Mutating a nanobody against a bacterial carrier domain

The surface covered by the binder lies on a carrier domain-containing protein from an Actinomycetes bacterium. At its centre is a loop bearing two adjacent leucines, flanked by a pair of aspartates, the N-terminal segment and parts of nearby helices. Every structure and binding outcome described here comes from prediction, and none from measurement.

Target sequence: MISDPLELKVVAVVTRELSVPPGSINLLSTSDDVDRWDSLGHLQICMALEAEFGVSPGLEEVGQINSVPAIIEYLRGMGI

Starting nanobody: QVQLVESGGGLVQAGGSLRLSCAASGLNLDDLTTGWFRQAPGKEREFVAAINLRGRTNYADSVKGRFTISRDNSKNTQYLQMNSLKPEDTAVYYCAAARVGGGYDPLGNYYWGQGTQVTVSS

In silico complex, binder last:
Amino acid sequence: MISDPLELKVVAVVTRELSVPPGSINLLSTSDDVDRWDSLGHLQICMALEAEFGVSPGLEEVGQINSVPAIIEYLRGMGI
Amino acid sequence: QVQLVESGGGLVQAGGSLRLSCAASGLNLDDLTTGWFRQAPGKEREFVAAINLRGRTNYADSVKGRFTISRDNSKNTQYLQMNSLKPEDTAVYYCAAARVGGGYDPLGNYYWGQGTQVTVSS
């Protein structure tokens, strides 16, 4: 399946920051489904999103963007 | 072999309801995360809802409170109940399923249906 560039970038960021094998993260992945996506992993993902996309999620957004779909929706809402 | 078949789409007036079904064959949905995406003409594919293998649900902000995803493992079928429909919900709706957990899958970890049209008139 062909994904758009933002989807590919988000999947890559999550895969890298969680140090999981390629193919472990997909467009339906959530923190509940991925054991390494714990509190520390989530903070690392959020820091990487800031570095990669120039966003600064607030406390509420950090708590809400706990899945690949939620991250993509957040980034698109920021104009990315 | 593996098929996801959507049904239940159609034309409905704004404020109305539809229930979409996605029946699977050759694949057991209770081992997967499953969900729905939609795509309107000229727009990018958009996440709608997902339910993981433990039954936890996740929704796009634009549909929260109006749509409900569920799964009946005895029928190997997932459902999307769509209430309070708006013209902005008009799209082709796709059922999706993905393996989760640790294995490499060179086929991209996804199974997709062919889609069902939902049209919401004002």

Residues are numbered sequentially along each chain, not by an antibody scheme. Initially, binder Thr33, Phe37, Phe47 and Ala98 surround target Leu28. The binder's CDR2 loop faces target Asp32 and Asp33, while CDR3 reaches target Met1 and the loop from Pro22 to Leu28. Each round mutates the best design so far, called the reference, and is compared with it.

1. Three CDR3 mutations are combined: Gly103 to Ser, Leu107 to Ser and Tyr110 to Leu. Gly103 grazes target Gly23, Leu107 has no stable partner, and Tyr110 lies against target Met1, Asn26 and Leu27, hydrogen-bonding to the Leu27 backbone. Predicted affinity rises, and the variant becomes the reference. Leu110 rests on target Leu27 and Leu28, the serines contribute little contact, and binder Gly101 gains a backbone hydrogen bond with target Asp33. An aliphatic side chain may suit the leucine pair, although no mutation is tested alone.

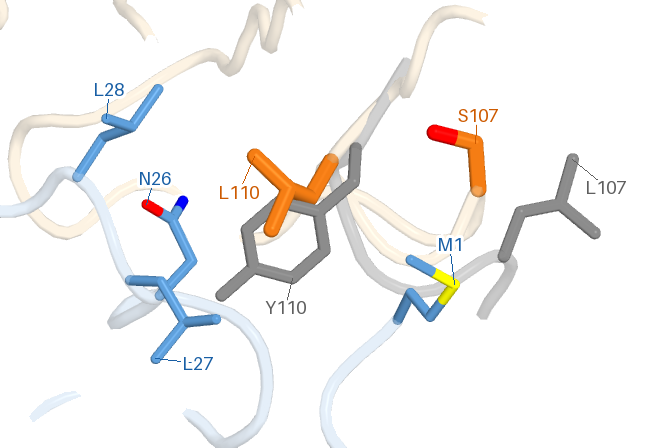
Tyr110 to Leu and Leu107 to Ser, with old side chains gray, new ones orange, and target Met1, Asn26, Leu27 and Leu28 blue. Dashes in these pictures mark polar contacts in a single prediction; a bond that most other predictions lack is treated as absent in the text.

2. Gly35 to Asp in CDR1 accompanies Tyr104 to Ile in CDR3. Gly35 just reaches target Leu28, and Tyr104 brushes target Pro21, Pro22 and Ser24. The variant is far less likely to bind, by the model. No reliable complex is obtained, possibly because a carboxylate is unwelcome beside a leucine, though either mutation could be responsible.

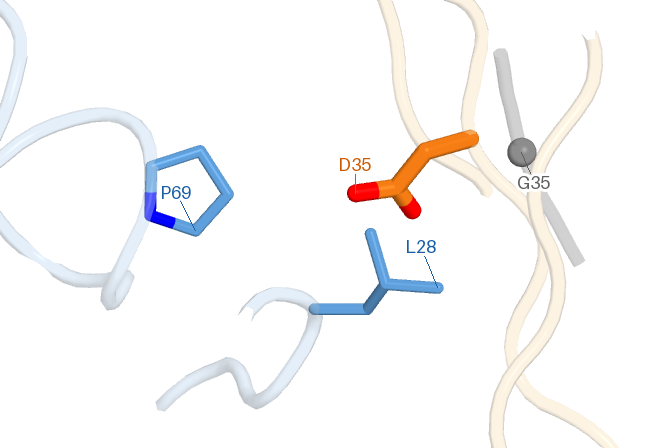
Gly35 to Asp, with target Leu28 and Pro69.

3. Gly35 to Tyr, made alone, puts an aromatic ring where the glycine grazes target Leu28. The result is a large predicted loss. The binder cannot be placed with confidence, and since tyrosine is uncharged, bulk may be enough to disrupt this site.

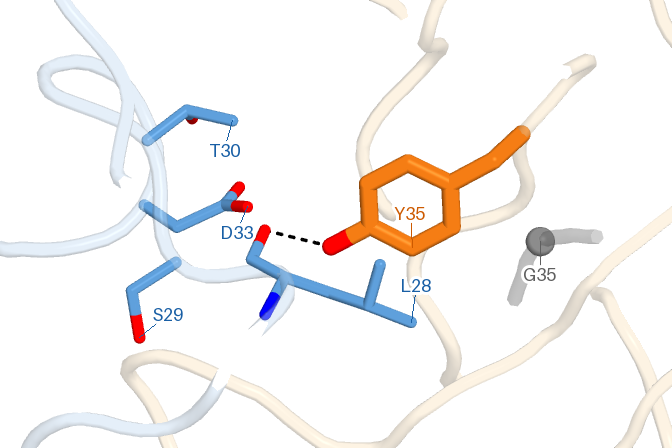
Gly35 to Tyr, with target Leu28, Ser29, Thr30 and Asp33.

4. Gly35 to Val places a smaller, hydrophobic side chain at the same spot beside target Leu28. Predicted affinity falls sharply, again without a dependable pose. Charged, aromatic and aliphatic replacements all fare alike, which suggests that Leu28 needs the space glycine leaves open.

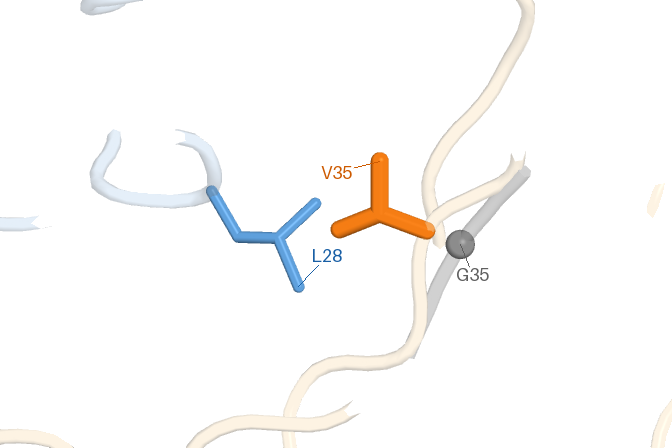
Gly35 to Val, laid onto the earlier design's pose, with target Leu28.

5. Thr33 to Ile in CDR1 joins Gly102 to Asn and Asn109 to Thr in CDR3. Thr33 touches target Leu28 and hydrogen-bonds to target Asp33, while Gly102 and Asn109 bond to target Ser24 and Gly23, respectively. The modelled interaction is about as strong as before, and the reference stays. Ile33 contacts both of the threonine's partners, but all three hydrogen bonds disappear, along with other CDR3 contacts. A new backbone bond from binder Leu53 to target Asp33 may partly compensate.

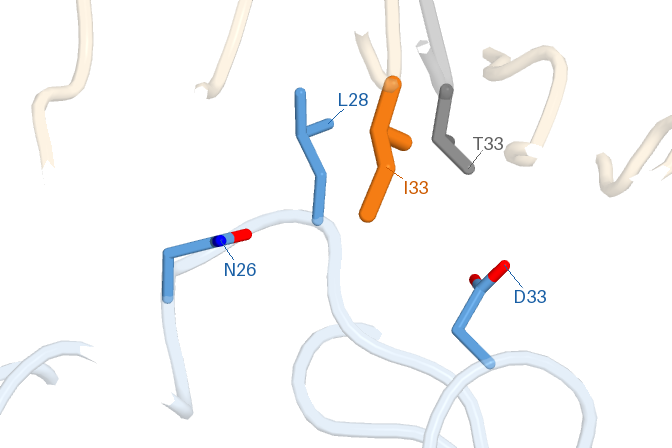
Thr33 to Ile, with target Asn26, Leu28 and Asp33.

6. Ser103 to Gly and Leu110 to Tyr restore two starting residues, alongside Asn109 to Asp. Ser103 skims target Gly23 and Ser24, Asn109 bonds to the Gly23 backbone, and Leu110 covers the target's leucine pair. This design is predicted to bind more weakly. Tyr110 regains its bond to Leu27 but leaves Leu28, and the bond to Gly23 passes from position 109 to Gly103. Poorer coverage of the leucines is a plausible cause, but the three effects cannot be separated.

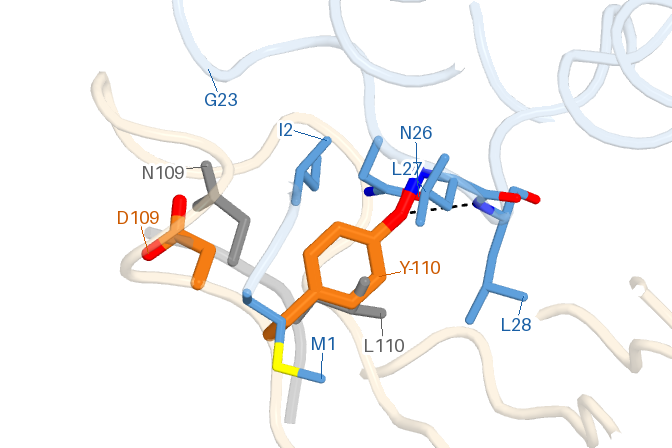
Leu110 to Tyr and Asn109 to Asp, with target Met1, Gly23, Asn26, Leu27 and Leu28.

7. The mutations are Arg56 to Val, Gly101 to Arg and Tyr104 to Thr. Arg56, in CDR2, forms a salt bridge with target Asp32, Gly101 shares a backbone bond with target Asp33, and Tyr104 lightly touches the target loop around Pro22. The modelled interaction gets weaker. Val56 scarcely reaches Asp32, and neither Arg101 nor Thr104 finds a lasting partner. The missing salt bridge and backbone bond may both contribute.

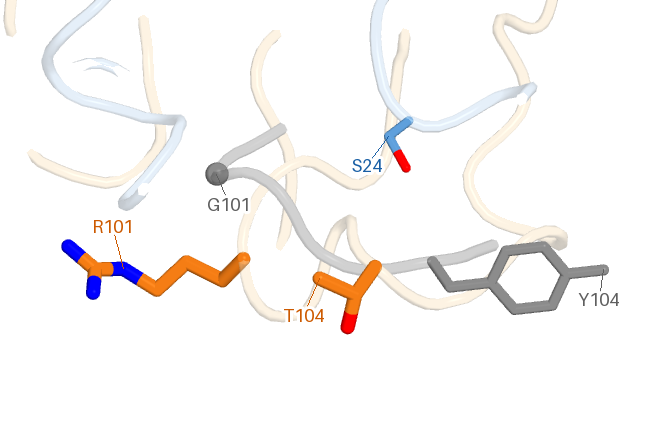
Gly101 to Arg and Tyr104 to Thr, with target Ser24 and the old binder laid onto the new pose.

8. Arg54 to His in CDR2 is paired with Ser103 to Asp. Arg54 makes salt bridges with target Asp32 and Asp33 and bonds to the Asp32 backbone, whereas Ser103 only skims target Gly23 and Ser24. Predicted affinity is essentially unchanged, so the reference is kept. Neither new residue holds a steady contact, and the contacts do not explain why this costs so little.

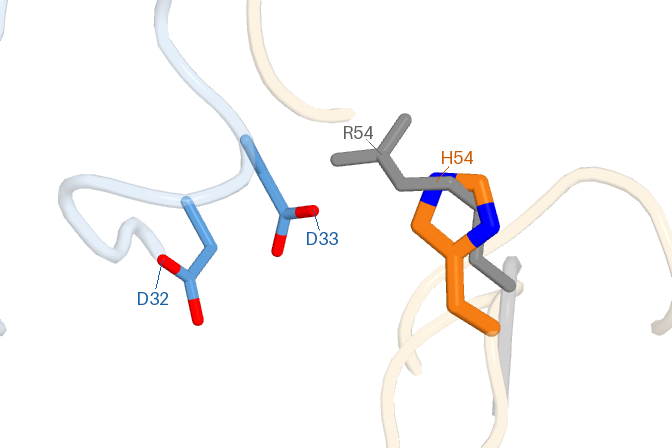
Arg54 to His, with target Asp32 and Asp33.

9. Thr33 to Pro replaces the binder residue that rests on target Leu28 and hydrogen-bonds to target Asp33. The variant is predicted to bind more tightly and becomes the reference. Pro33 touches those residues only lightly, but binder Asp105 gains hydrogen bonds to target Ser3, which binder Pro106 also meets. A few contacts elsewhere are lost. Proline restricts the backbone and may favor a slightly different seating of the binder, making the benefit indirect.

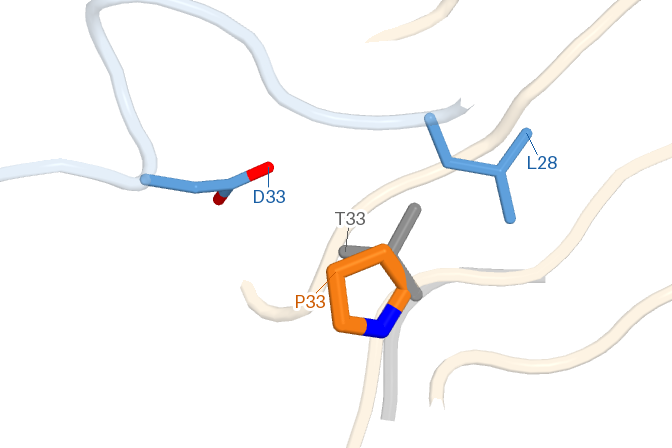
Thr33 to Pro, with target Leu28 and Asp33.

10. Gly102 to Thr and Asn109 to Asp alter two residues near target Gly23, which Asn109 lies against and Gly102 grazes along with target Pro22. A predicted gain follows, and both are carried into the new reference. Their own contacts are slight, but binder Pro33 settles onto target Leu28, and binder Arg45 and Leu53 gain backbone bonds to target Arg76 and Asp33, respectively. The gain may lie in this wider adjustment, and neither mutation can be credited alone.

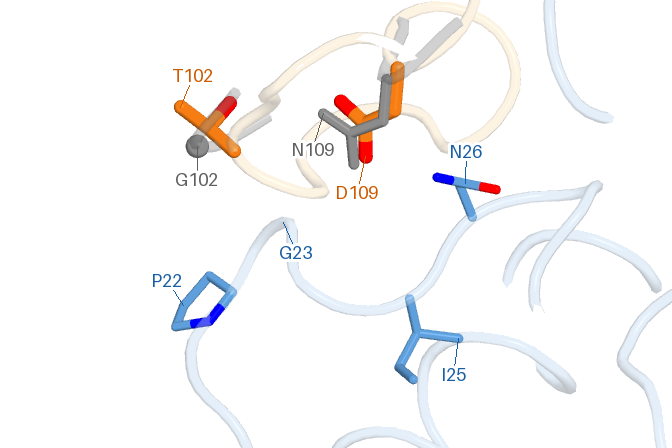
Asn109 to Asp and Gly102 to Thr, with target Pro22, Gly23, Ile25 and Asn26.

11. Ser107 to Val changes a residue that by now lies against target Met1, Ile2 and Ser3, bonding to Ser3 through both backbone and hydroxyl. Predicted affinity falls. Valine keeps the packing and the backbone bond but cannot make the side-chain bonds, so the hydroxyl appears to matter in this pose.

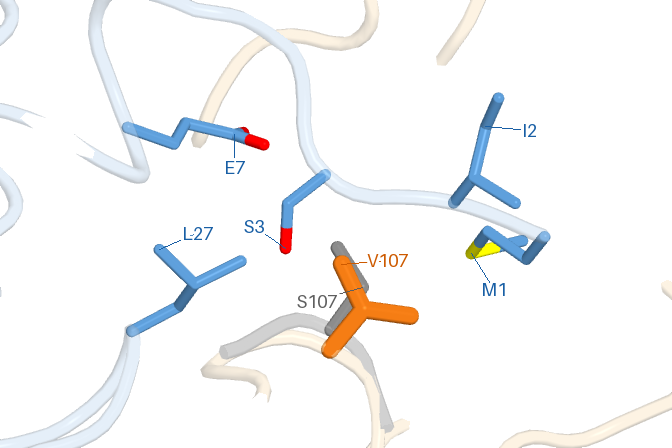
Ser107 to Val, with target Met1, Ile2, Ser3, Glu7 and Leu27.

12. Gly35 to Asp is combined with Arg54 to Leu and Gly101 to Gln. The two glycines lightly touch target Leu28 and Gly23, respectively, and Arg54 holds target Asp32 by a salt bridge and a hydrogen bond. By the model, binding becomes much less likely. No trustworthy pose emerges, as with every earlier replacement of Gly35, so crowding there is the leading suspect.

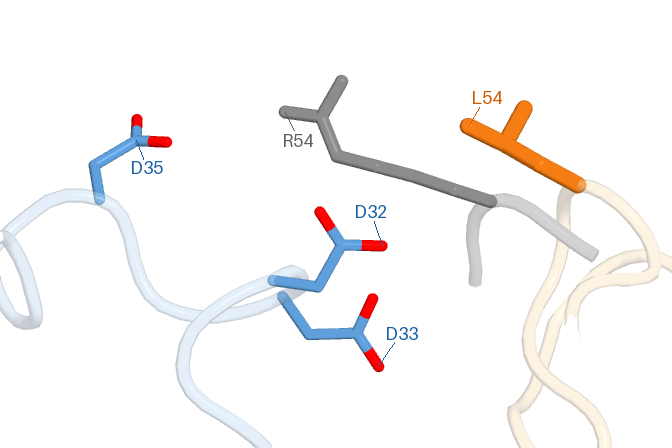
Arg54 to Leu, laid onto the earlier design's pose, with target Asp32, Asp33 and Asp35.

13. Arg54 to Tyr and Asp109 to Thr replace the arginine paired with target Asp32 and an aspartate that brushes target Gly23, Ile25 and Asn26. The modelled interaction gets much weaker. Both new residues make only marginal contact, and binder Leu53 loses its hold on target Asp33. Since His54 and Thr109 each appear in earlier neutral variants, disturbance of CDR2 by the larger ring may matter more than the lost charge, though the reference has also changed.

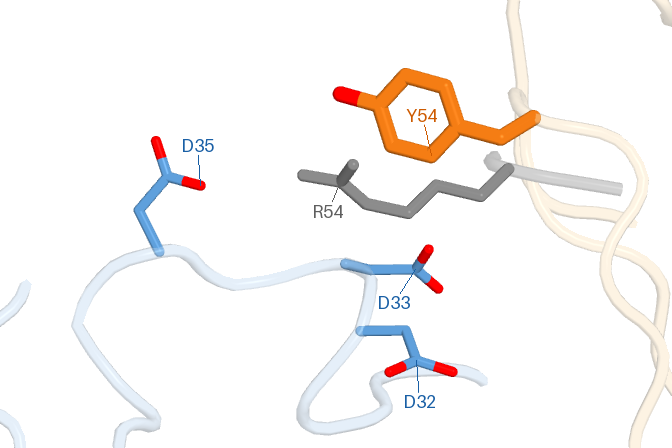
Arg54 to Tyr, with target Asp32, Asp33 and Asp35.

14. Thr34 to Leu, Leu53 to Tyr and Ala96 to Ile enlarge one residue in each CDR. Thr34 and Ala96 sit at the edge of target Leu28, while Leu53 lies against target Asp33 and bonds to it through the backbone. The predicted loss is large. Ile96 now presses on Leu28 while binder Phe37 loses that contact, and Tyr53 gives up the bond to Asp33. Added bulk may displace existing contacts at either site.

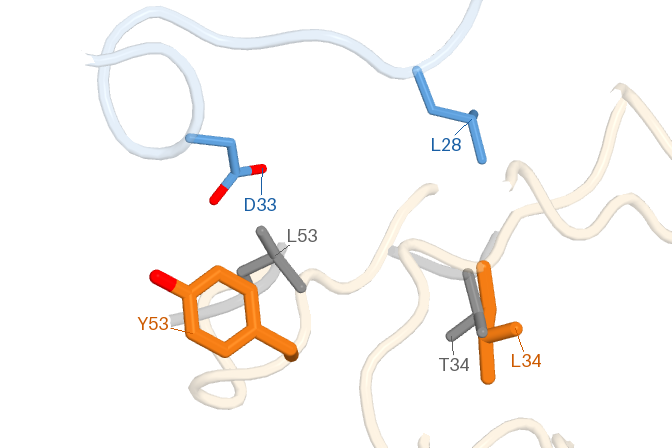
Leu53 to Tyr and Thr34 to Leu, with target Leu28 and Asp33.

15. Asp105 to Ser shortens a CDR3 residue that hydrogen-bonds to both the backbone and side chain of target Ser3. The variant is predicted to bind far more weakly. Ser105 is found away from Ser3, loosely touching target Pro22 and Gly23. The carboxylate probably anchors this stretch of CDR3 in a way that a short, neutral side chain cannot.

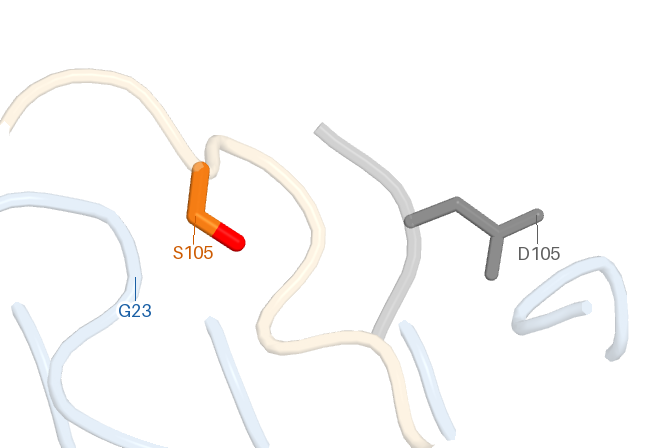
Asp105 to Ser, with target Gly23 and the old binder laid onto the new pose.

16. Arg56 to Thr, made alone, replaces one of the two arginines that form salt bridges with target Asp32. Predicted affinity drops steeply. Thr56 hardly reaches the aspartate, and binder Leu53 loses its contacts with target Asp33. In agreement with round 7, arginine's length and positive charge seem to hold CDR2 against the acidic patch.

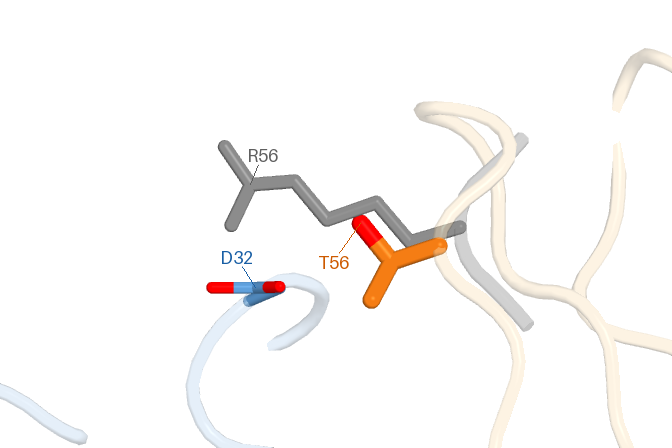
Arg56 to Thr, with target Asp32.

17. Pro33 to Tyr introduces an aromatic side chain where proline rests on target Leu28. The model makes this variant much less likely to bind. Tyr33 contacts target Asn26, Leu28 and Ser29 and bonds to target Asp33, but the pose shifts and binder Leu110 leaves Asn26 and Leu28. The ring apparently wins its own contacts at the expense of the overall fit.

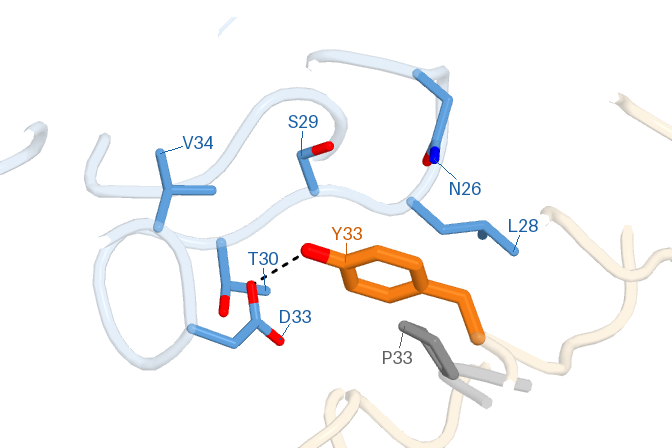
Pro33 to Tyr, with target Asn26, Leu28, Ser29 and Asp33.

18. Pro106 to Arg alters a CDR3 residue nestled against target Leu8, Val11 and Leu27. A large predicted loss results. Arg106 leaves this hydrophobic patch and only grazes target Gly23. A long, charged side chain probably suits the patch poorly, and the loop may also miss proline's rigidity.

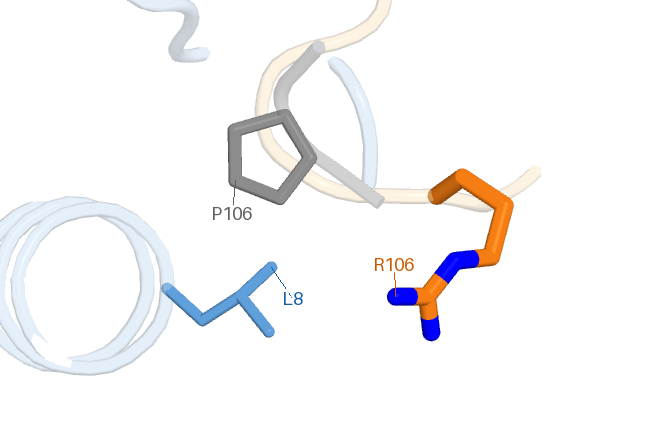
Pro106 to Arg, with target Leu8 and the old binder laid onto the new pose.

The best design is the reference established in round 10. It carries Thr33 to Pro, Gly102 to Thr, Gly103 to Ser, Leu107 to Ser, Asn109 to Asp and Tyr110 to Leu. Its interface is modelled with confidence, and it is predicted to bind far more tightly than the starting nanobody.

Final sequence: QVQLVESGGGLVQAGGSLRLSCAASGLNLDDLPTGWFRQAPGKEREFVAAINLRGRTNYADSVKGRFTISRDNSKNTQYLQMNSLKPEDTAVYYCAAARVGTSYDPSGDLYWGQGTQVTVSS

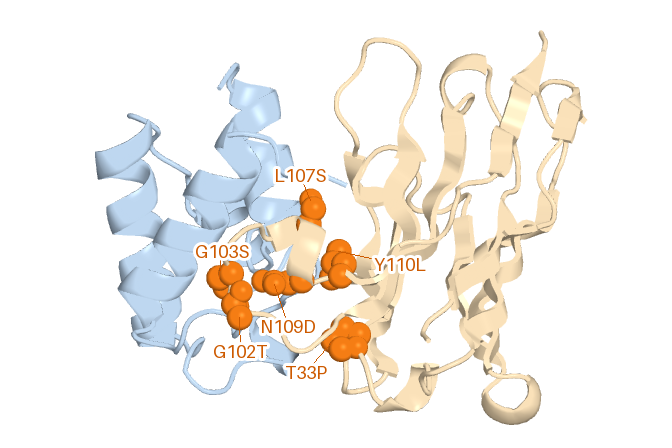
The final complex, with the target pale blue, the binder pale orange and the side chains that differ from the start as orange spheres.

The predictions favor a binder that surrounds target Leu27 and Leu28 with hydrophobic residues without crowding them. Binder Pro33, Phe37 and Leu110 supply the packing, and Gly35 appears to supply the room. At target Asp32 and Asp33, they favor long, positive side chains, most clearly Arg56, together with the backbone bond from Leu53. The evidence for binder Arg54 is mixed.

Near the target's N-terminus, the favored arrangement is binder Asp105 and Ser107 hydrogen-bonding to target Ser3, with the compact Pro106 between them lying on target Leu8, Val11 and Leu27. The predictions argue against adding a side chain at binder position 35, a large ring at 33 or a long, charged residue at 106, and against removing the positive charge at 56, the carboxylate at 105 or the hydroxyl at 107.